# Substitutions in a minibinder against a NifU C-terminal domain protein

The target was the bacterial NIF system FeS cluster assembly NifU C-terminal domain-containing protein.

Target sequence: MITNKKIINKVEAALDEIRPYLRTDGGDISLIEITDDYTVKVKLMGACETCHVSMMTLKNGVEVAVKNAVPKVKKVVEIGSLN

Starting minibinder: QRFRFFLPIFALILKGYSRREKRRIMRRAYRRARRQQRRTGRPEVEVELTDKRGRSYAFIFPSLRAFRRLMREFLRRQ

Folding the sequences together gives this model.
């Protein structure tokens, strides 16, 4: 797990830039973890599940934003319910 | 507009292209999506965009019309 605050803050800033667009549809996003191999784990919350956009499409959009802010990131994965 | 999440995303993918290049790229993506819809007969369309670094990102929209509206809004803001 990456604990470098500079990297974490850059990822959080990228997520903050897209949060208003998610919140318009009743959703939100949380950073869960950045792995040692630079996989960014996120959890999508609330959200309009009837938004007609596949989870893959939403995840790929988040990945664009995160990779733009931190080019070392290899991919973004969405974590469903932790239970 | 329910797809506004993708406006900043498209801007990031197409960063560094001129306004004319962005228009050409997005219109080509639209034509490809239209051909795909005609071929499959399904309402959903997959759109692929490639950034200047050669990275490709795929998005599935519920209809050609949904993508067309988003494309027009994106280009208007350029």
């Amino acid at each position: 797990m990456i604990t470098n605050k500079k990297i974490i803050n850059k990822v959080e800033a990228a997520l903050d830039e897209i949060r208003p667009y998610l919140r318009t549809d009743g959703g939100d996003i949380s950073l869960i973890e950045i792995t040692d191999d630079y996989t960014v784990k996120v959890k999508l919350m609330g959200a309009c599940e009837t938004c007609h956009v596949s989870m893959m499409t939403l995840k790929n959009g988040v990945e664009v934003a995160v990779k733009n802010a931190v080019p070392k990131v290899k991919k973004v994965v969405e974590i469903g319910s932790l239970n | 507009q329910r797809f506004r999440f993708f406006l900043p995303i498209f801007a990031l993918i197409l960063k560094g292209y001129s306004r004319r290049e962005k228009r050409r790229i997005m219109r080509r993506a639209y034509r490809r999506a239209r051909r795909q819809q005609r071929r499959t007969g399904r309402p959903e369309v997959e759109v692929e965009l490639t950034d200047k670094r050669g990275r490709s990102y795929a998005f599935i929209f519920p209809s050609l019309r949904a993508f067309r509206r988003l494309m027009r809004e994106f280009l208007r803001r350029q």

Nothing was measured in the laboratory: all structures and effects on binding were computed predictions.

## Step 1: P8H

For this binder, P8H was predicted to help binding greatly. In the binder's first helix, proline had rested against target Y21, whereas histidine lay against both Y21 and E17. Nearby, binder R2 gained a salt bridge to target D25 and contact with V53, while binder F3 and F5 lost touch with target V53 and L22, respectively.

Proline lacks the backbone NH that helices use for hydrogen bonding, so the gain may have reflected a more regular helix as well as broader contact. P8H was carried forward as the running best.

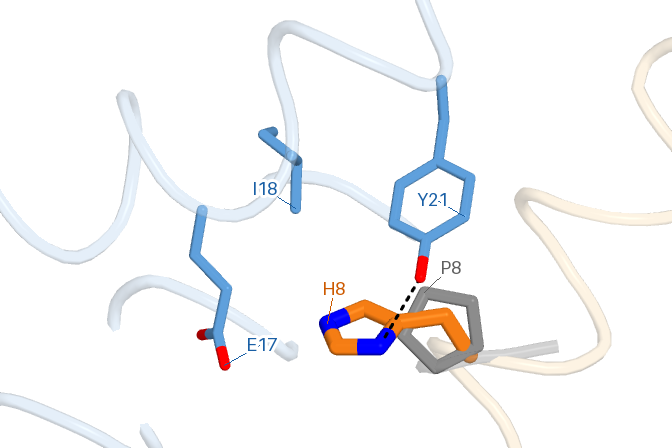
P8H beside target E17, I18 and Y21, with the old side chain in gray, the new one in orange and target residues in blue. The close-ups each come from a single predicted structure, whose polar contacts are dashed; a bond that most other predictions lack is treated as absent in the text.

## Step 2: I9V

Relative to the running best, I9V was predicted to bind worse. Both side chains sat in the first helix against target G61 and V64, so the contacts alone did not explain the loss. Valine is one carbon smaller and may have filled the space over the glycine less snugly. I9 stayed.

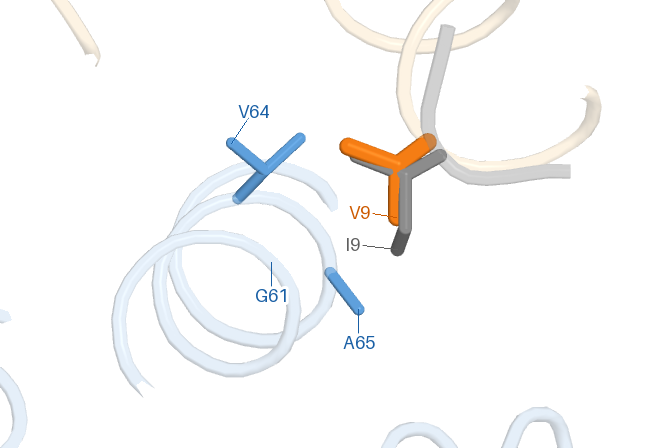
I9V beside target G61, V64 and A65.

## Step 3: R2L

In the modelled complex, R2L was an affinity-enhancing change. At the start of the first helix, leucine gave up arginine's salt bridge to target D25 but still touched D25 and V53. Binder Q1 and L2 each gained a backbone hydrogen bond to D25, suggesting that the seating of the chain mattered more here than pairing charges. R2L joined P8H in the running best.

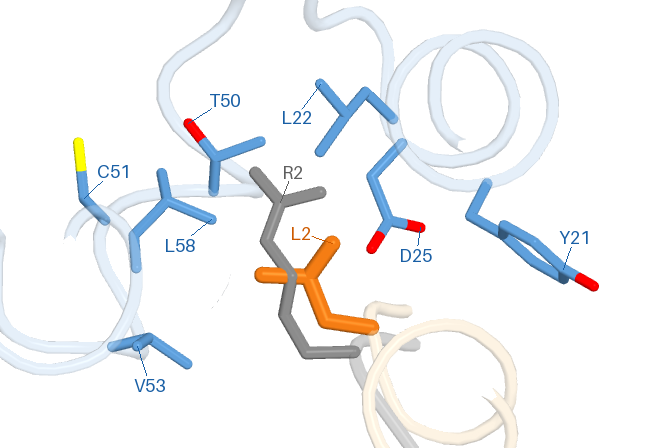
R2L among target residues including Y21, D25, C51 and V53.

## Step 4: F59Y

Given F59Y, binding was expected to be sharply diminished. Phenylalanine, on the binder's second strand, had pressed against target T57 and N60. The variant could not be placed reliably on the target, leaving no new contacts to interpret. Possibly the added hydroxyl found neither room nor a hydrogen-bond partner. F59 was retained.

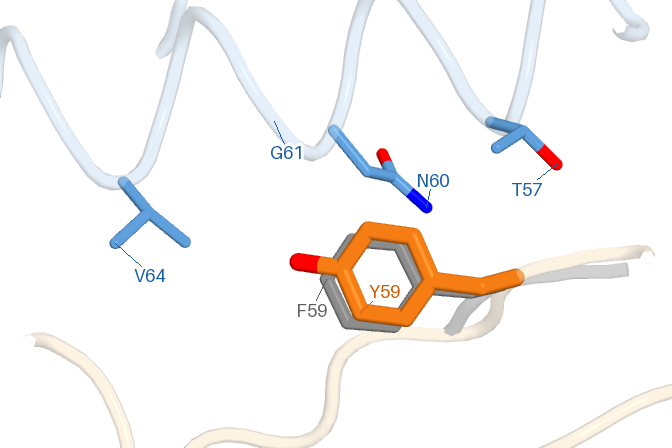
F59Y beside target T57, N60, G61 and V64.

## Step 5: I60M

When I60M was introduced into the running best, predicted binding was essentially unchanged. Methionine lost isoleucine's contact with target M56 but preserved the backbone hydrogen bond to target T57. This second-strand position may therefore have contributed mainly through its backbone. The substitution was not kept.

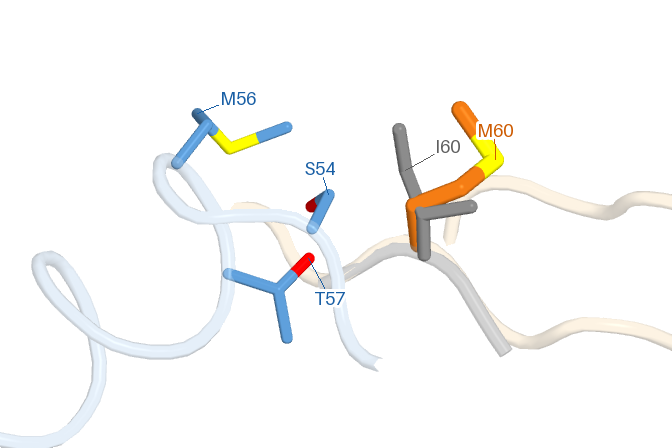
I60M near target S54, M56 and T57.

## Step 6: H8R

The H8R mutant had diminished predicted binding. Arginine formed a salt bridge with target E17 but gave up histidine's packing against E17 and Y21. Binder L12 gained contact with target N68, but binder Q1 lost its hydrogen bond to target D25, and binder L2 and R53 parted from target V53 and P71, respectively. A flexible, charged side chain was apparently a poor exchange for a ring lying against Y21. H8 stayed.

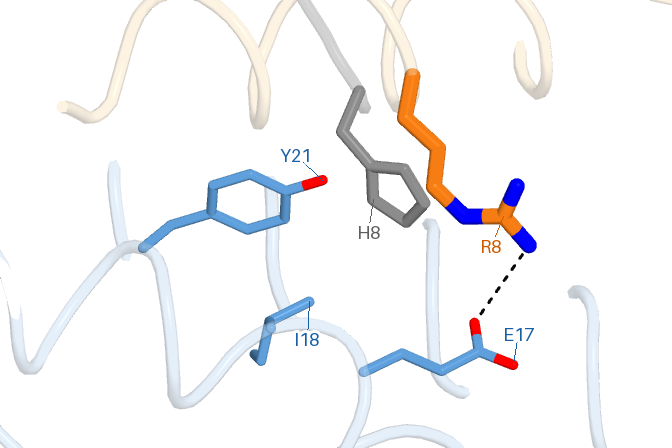
H8R beside target E17, I18 and Y21.

## Step 7: H8F

For this binder, H8F was computed to be binding-neutral. Phenylalanine kept the contacts with target E17 and Y21 and also reached I18, while binder L12 picked up target N68. Considered alongside proline and arginine, this suggested that position 8 favored a flat aromatic ring, with no particular need for histidine's nitrogens. The running best kept H8.

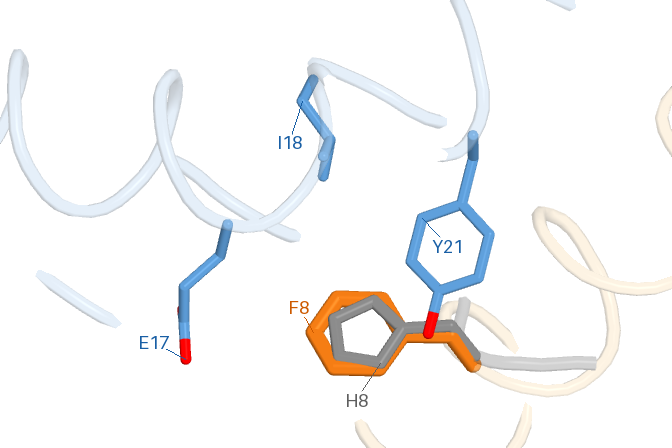
H8F beside target E17, I18 and Y21.

## Step 8: F59S

Relative to the running best, F59S was expected to bind far worse. Where phenylalanine had covered target T57 and N60, serine only grazed T57. Binder Y57 also came away from target E63 and K67, and binder K15 lost a hydrogen bond to target N68.

Both a small and a large hydroxyl-bearing residue had now fared badly, so the site seemed to need nonpolar bulk of a particular shape. Although threonine and asparagine are polar, they offer surfaces on which a ring can rest. F59 remained.

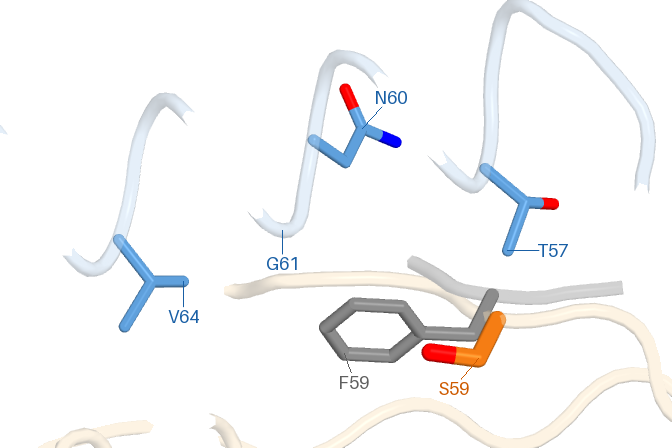
F59S beside target T57, N60, G61 and V64.

## Step 9: Q1S+A58I

For the binder in complex with the target, Q1S+A58I was predicted to enhance affinity. At the binder's N-terminus, Q1's backbone hydrogen bond to target D25 gave way to one between the backbones of S1 and target Y21. On the second strand, I58 kept alanine's backbone hydrogen bond to target N60. Binder F5 gained contact with target V62, while binder L2 lost target V53.

Serine may have let the terminus settle differently, and a branched residue such as isoleucine generally suits a strand. Neither substitution was tried alone, so the credit could not be divided. Both entered the running best.

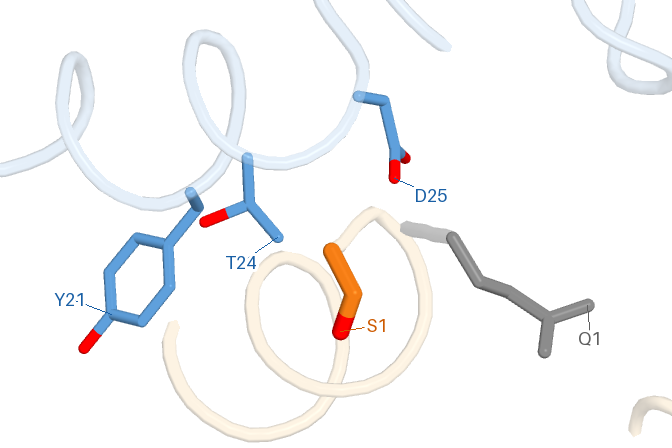
Q1S near target Y21, T24 and D25.

## Step 10: Y57F

Given Y57F, binding was expected to be about the same. Either ring, projecting from the second strand, lay against target E63, V64 and K67, which suggested that the hydroxyl was dispensable. A new contact between binder P62 and target H52 brought no evident benefit, and Y57 stayed.

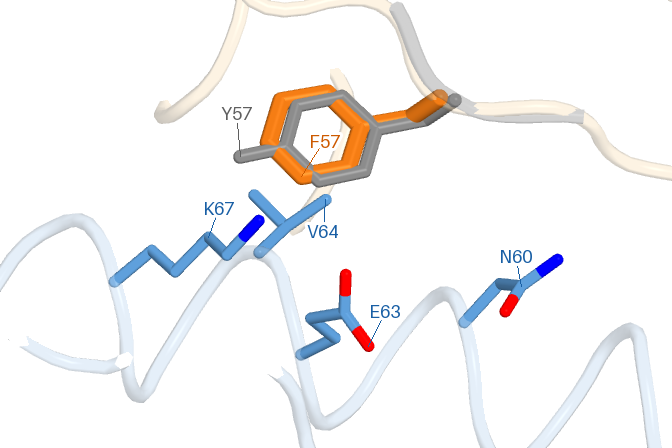
Y57F beside target N60, E63, V64 and K67.

## Step 11: L12I

When L12I was introduced into the running best, modelled binding hardly moved. Like leucine, isoleucine reached from the first helix to target V64, A65 and N68, although binder Y57 lost its contacts with target E63 and K67. The patch appeared to accept either branching pattern in a hydrophobic side chain of this size. L12 was retained.

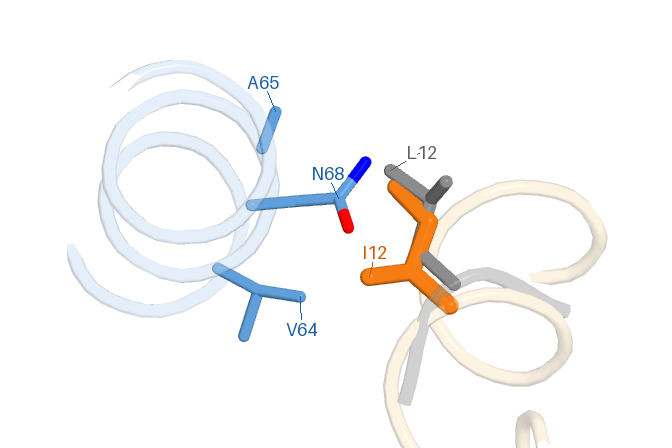
L12I beside target V64, A65 and N68.

## Step 12: F5W+R53M

The F5W+R53M mutant had greatly diminished predicted binding. In the first helix, F5 had nestled among target I18, Y21, L58, G61 and V62, and tryptophan kept all of these except L58. In a binder loop, R53 had touched target P71, whereas methionine found no lasting partner.

The binder's N-terminus also rearranged. S1 and L2 lost their backbone hydrogen bonds to target Y21 and D25, and L2 traded target C51 for Y21 and V53. The larger ring may have fitted poorly and displaced the start of the helix, but a cost from R53M could not be excluded. Neither substitution was kept.

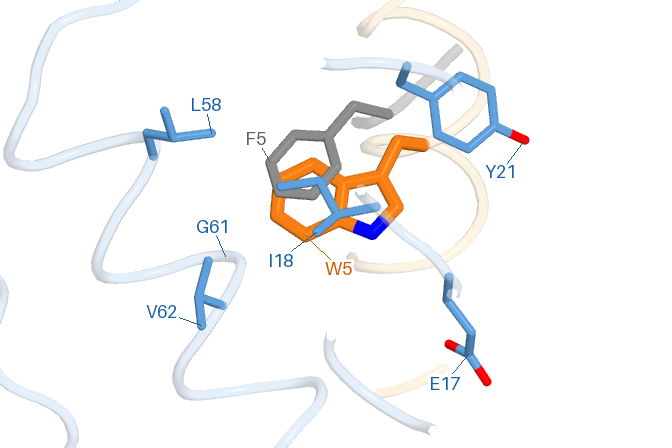
F5W among target E17, I18, Y21, L58, G61 and V62.

## Step 13: R55Q

For this binder, R55Q was predicted to be neutral for binding. On the second strand, arginine had lain against target K67, and glutamine formed a hydrogen bond with that lysine instead. Removing a like-charge pairing can help, but here water may already have screened the charges, or lost packing may have offset the new bond. R55 stayed.

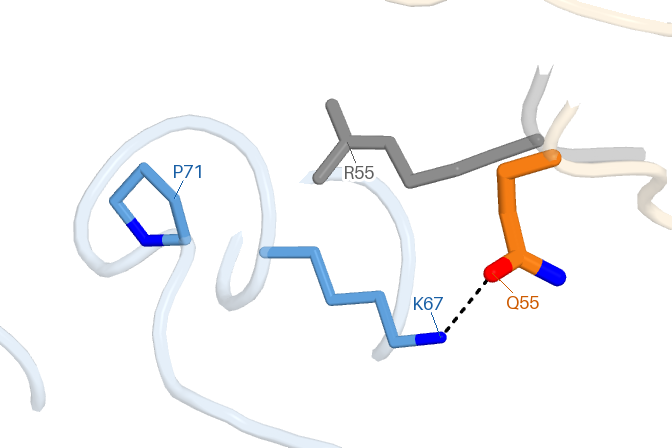
R55Q near target K67 and P71.

## Step 14: K15N

Relative to the running best, K15N was computed to bind about equally well. Lysine, in a binder loop, had hydrogen-bonded to target N68, while the shorter asparagine made no persistent contact. That bond probably contributed little, as is common when water competes for flexible polar groups. K15 was retained.

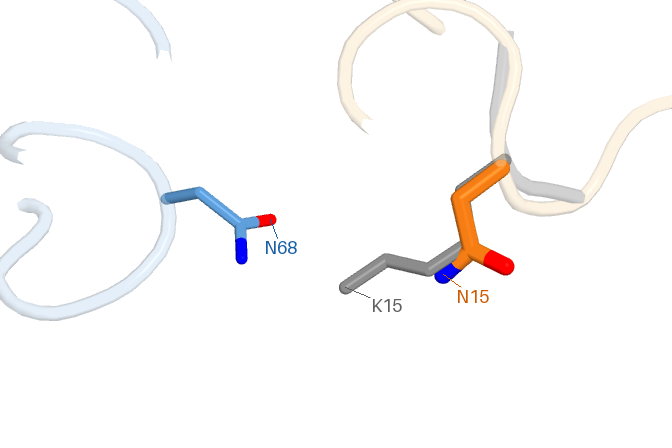
K15N near target N68.

## Step 15: H8F with S1 and I58 present

In the modelled complex, H8F was an affinity-neutral change on the running best that now included Q1S+A58I. Phenylalanine again added target I18 to histidine's contacts with E17 and Y21. The agreement across two backgrounds supported the inference that either ring served this position. H8 remained.

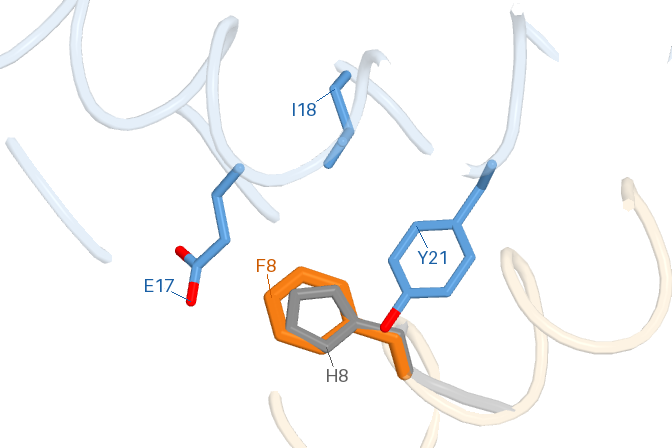
H8F next to target E17, I18 and Y21.

## Step 16: F5T+L12W

Given F5T+L12W, binding was expected to be much weaker. On the first helix, F5 had contacted target I18, Y21, L58, G61 and V62, and L12 had covered target V64, A65 and N68. No dependable bound arrangement emerged for the variant. Threonine may have left the first site underfilled, tryptophan may have crowded the second, or both. The pair was not carried forward.

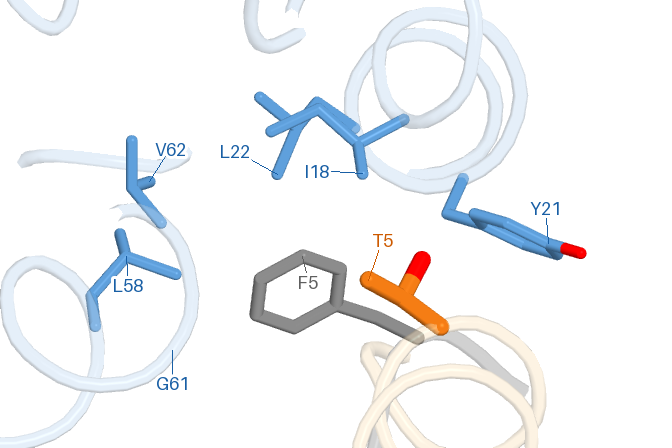
F5T, with the variant laid onto the earlier design's pose, among target I18, Y21, L22, L58, G61 and V62.

## The final design: Q1S+R2L+P8H+A58I

The best design overall was the one from step 9. It had a confidently modelled interface and was predicted to bind far better than the starting minibinder.

Final sequence: SLFRFFLHIFALILKGYSRREKRRIMRRAYRRARRQQRRTGRPEVEVELTDKRGRSYIFIFPSLRAFRRLMREFLRRQ

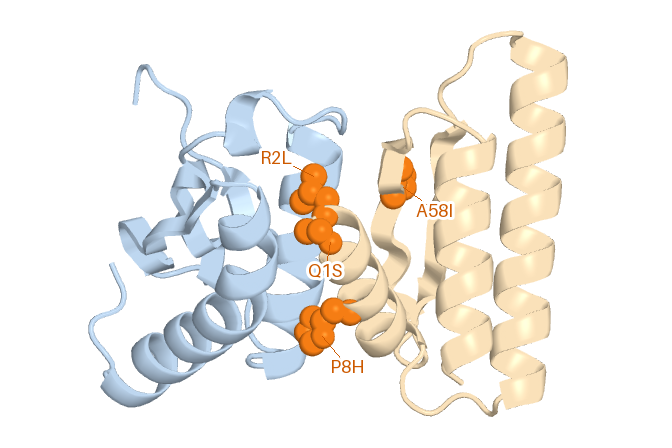
The final complex, with the target in pale blue, the binder in pale orange and the side chains that differed from the start as orange spheres.

## What the predictions favored against this target

The modelled interface rested on two parts of the binder. The first helix laid hydrophobic F5, F6, I9, L12 and I13 against the target's helices. The second strand supplied the rings of Y57 and F59, plus backbone hydrogen bonds from positions 58 and 60 to target N60 and T57.

On the binder, the predictions favored phenylalanine at 59, histidine or phenylalanine at 8, isoleucine over valine at 9, leucine over arginine at 2, and S1 together with I58. Position 12 accepted leucine or isoleucine, and positions 15, 55, 57 and 60 each tolerated the one alternative tried.

They disfavored proline or arginine at 8, serine or tyrosine at 59, and both pairs that replaced F5, which left phenylalanine the prudent choice there. At positions 2 and 8, well-seated uncharged side chains were preferred to arginines that formed salt bridges with the target.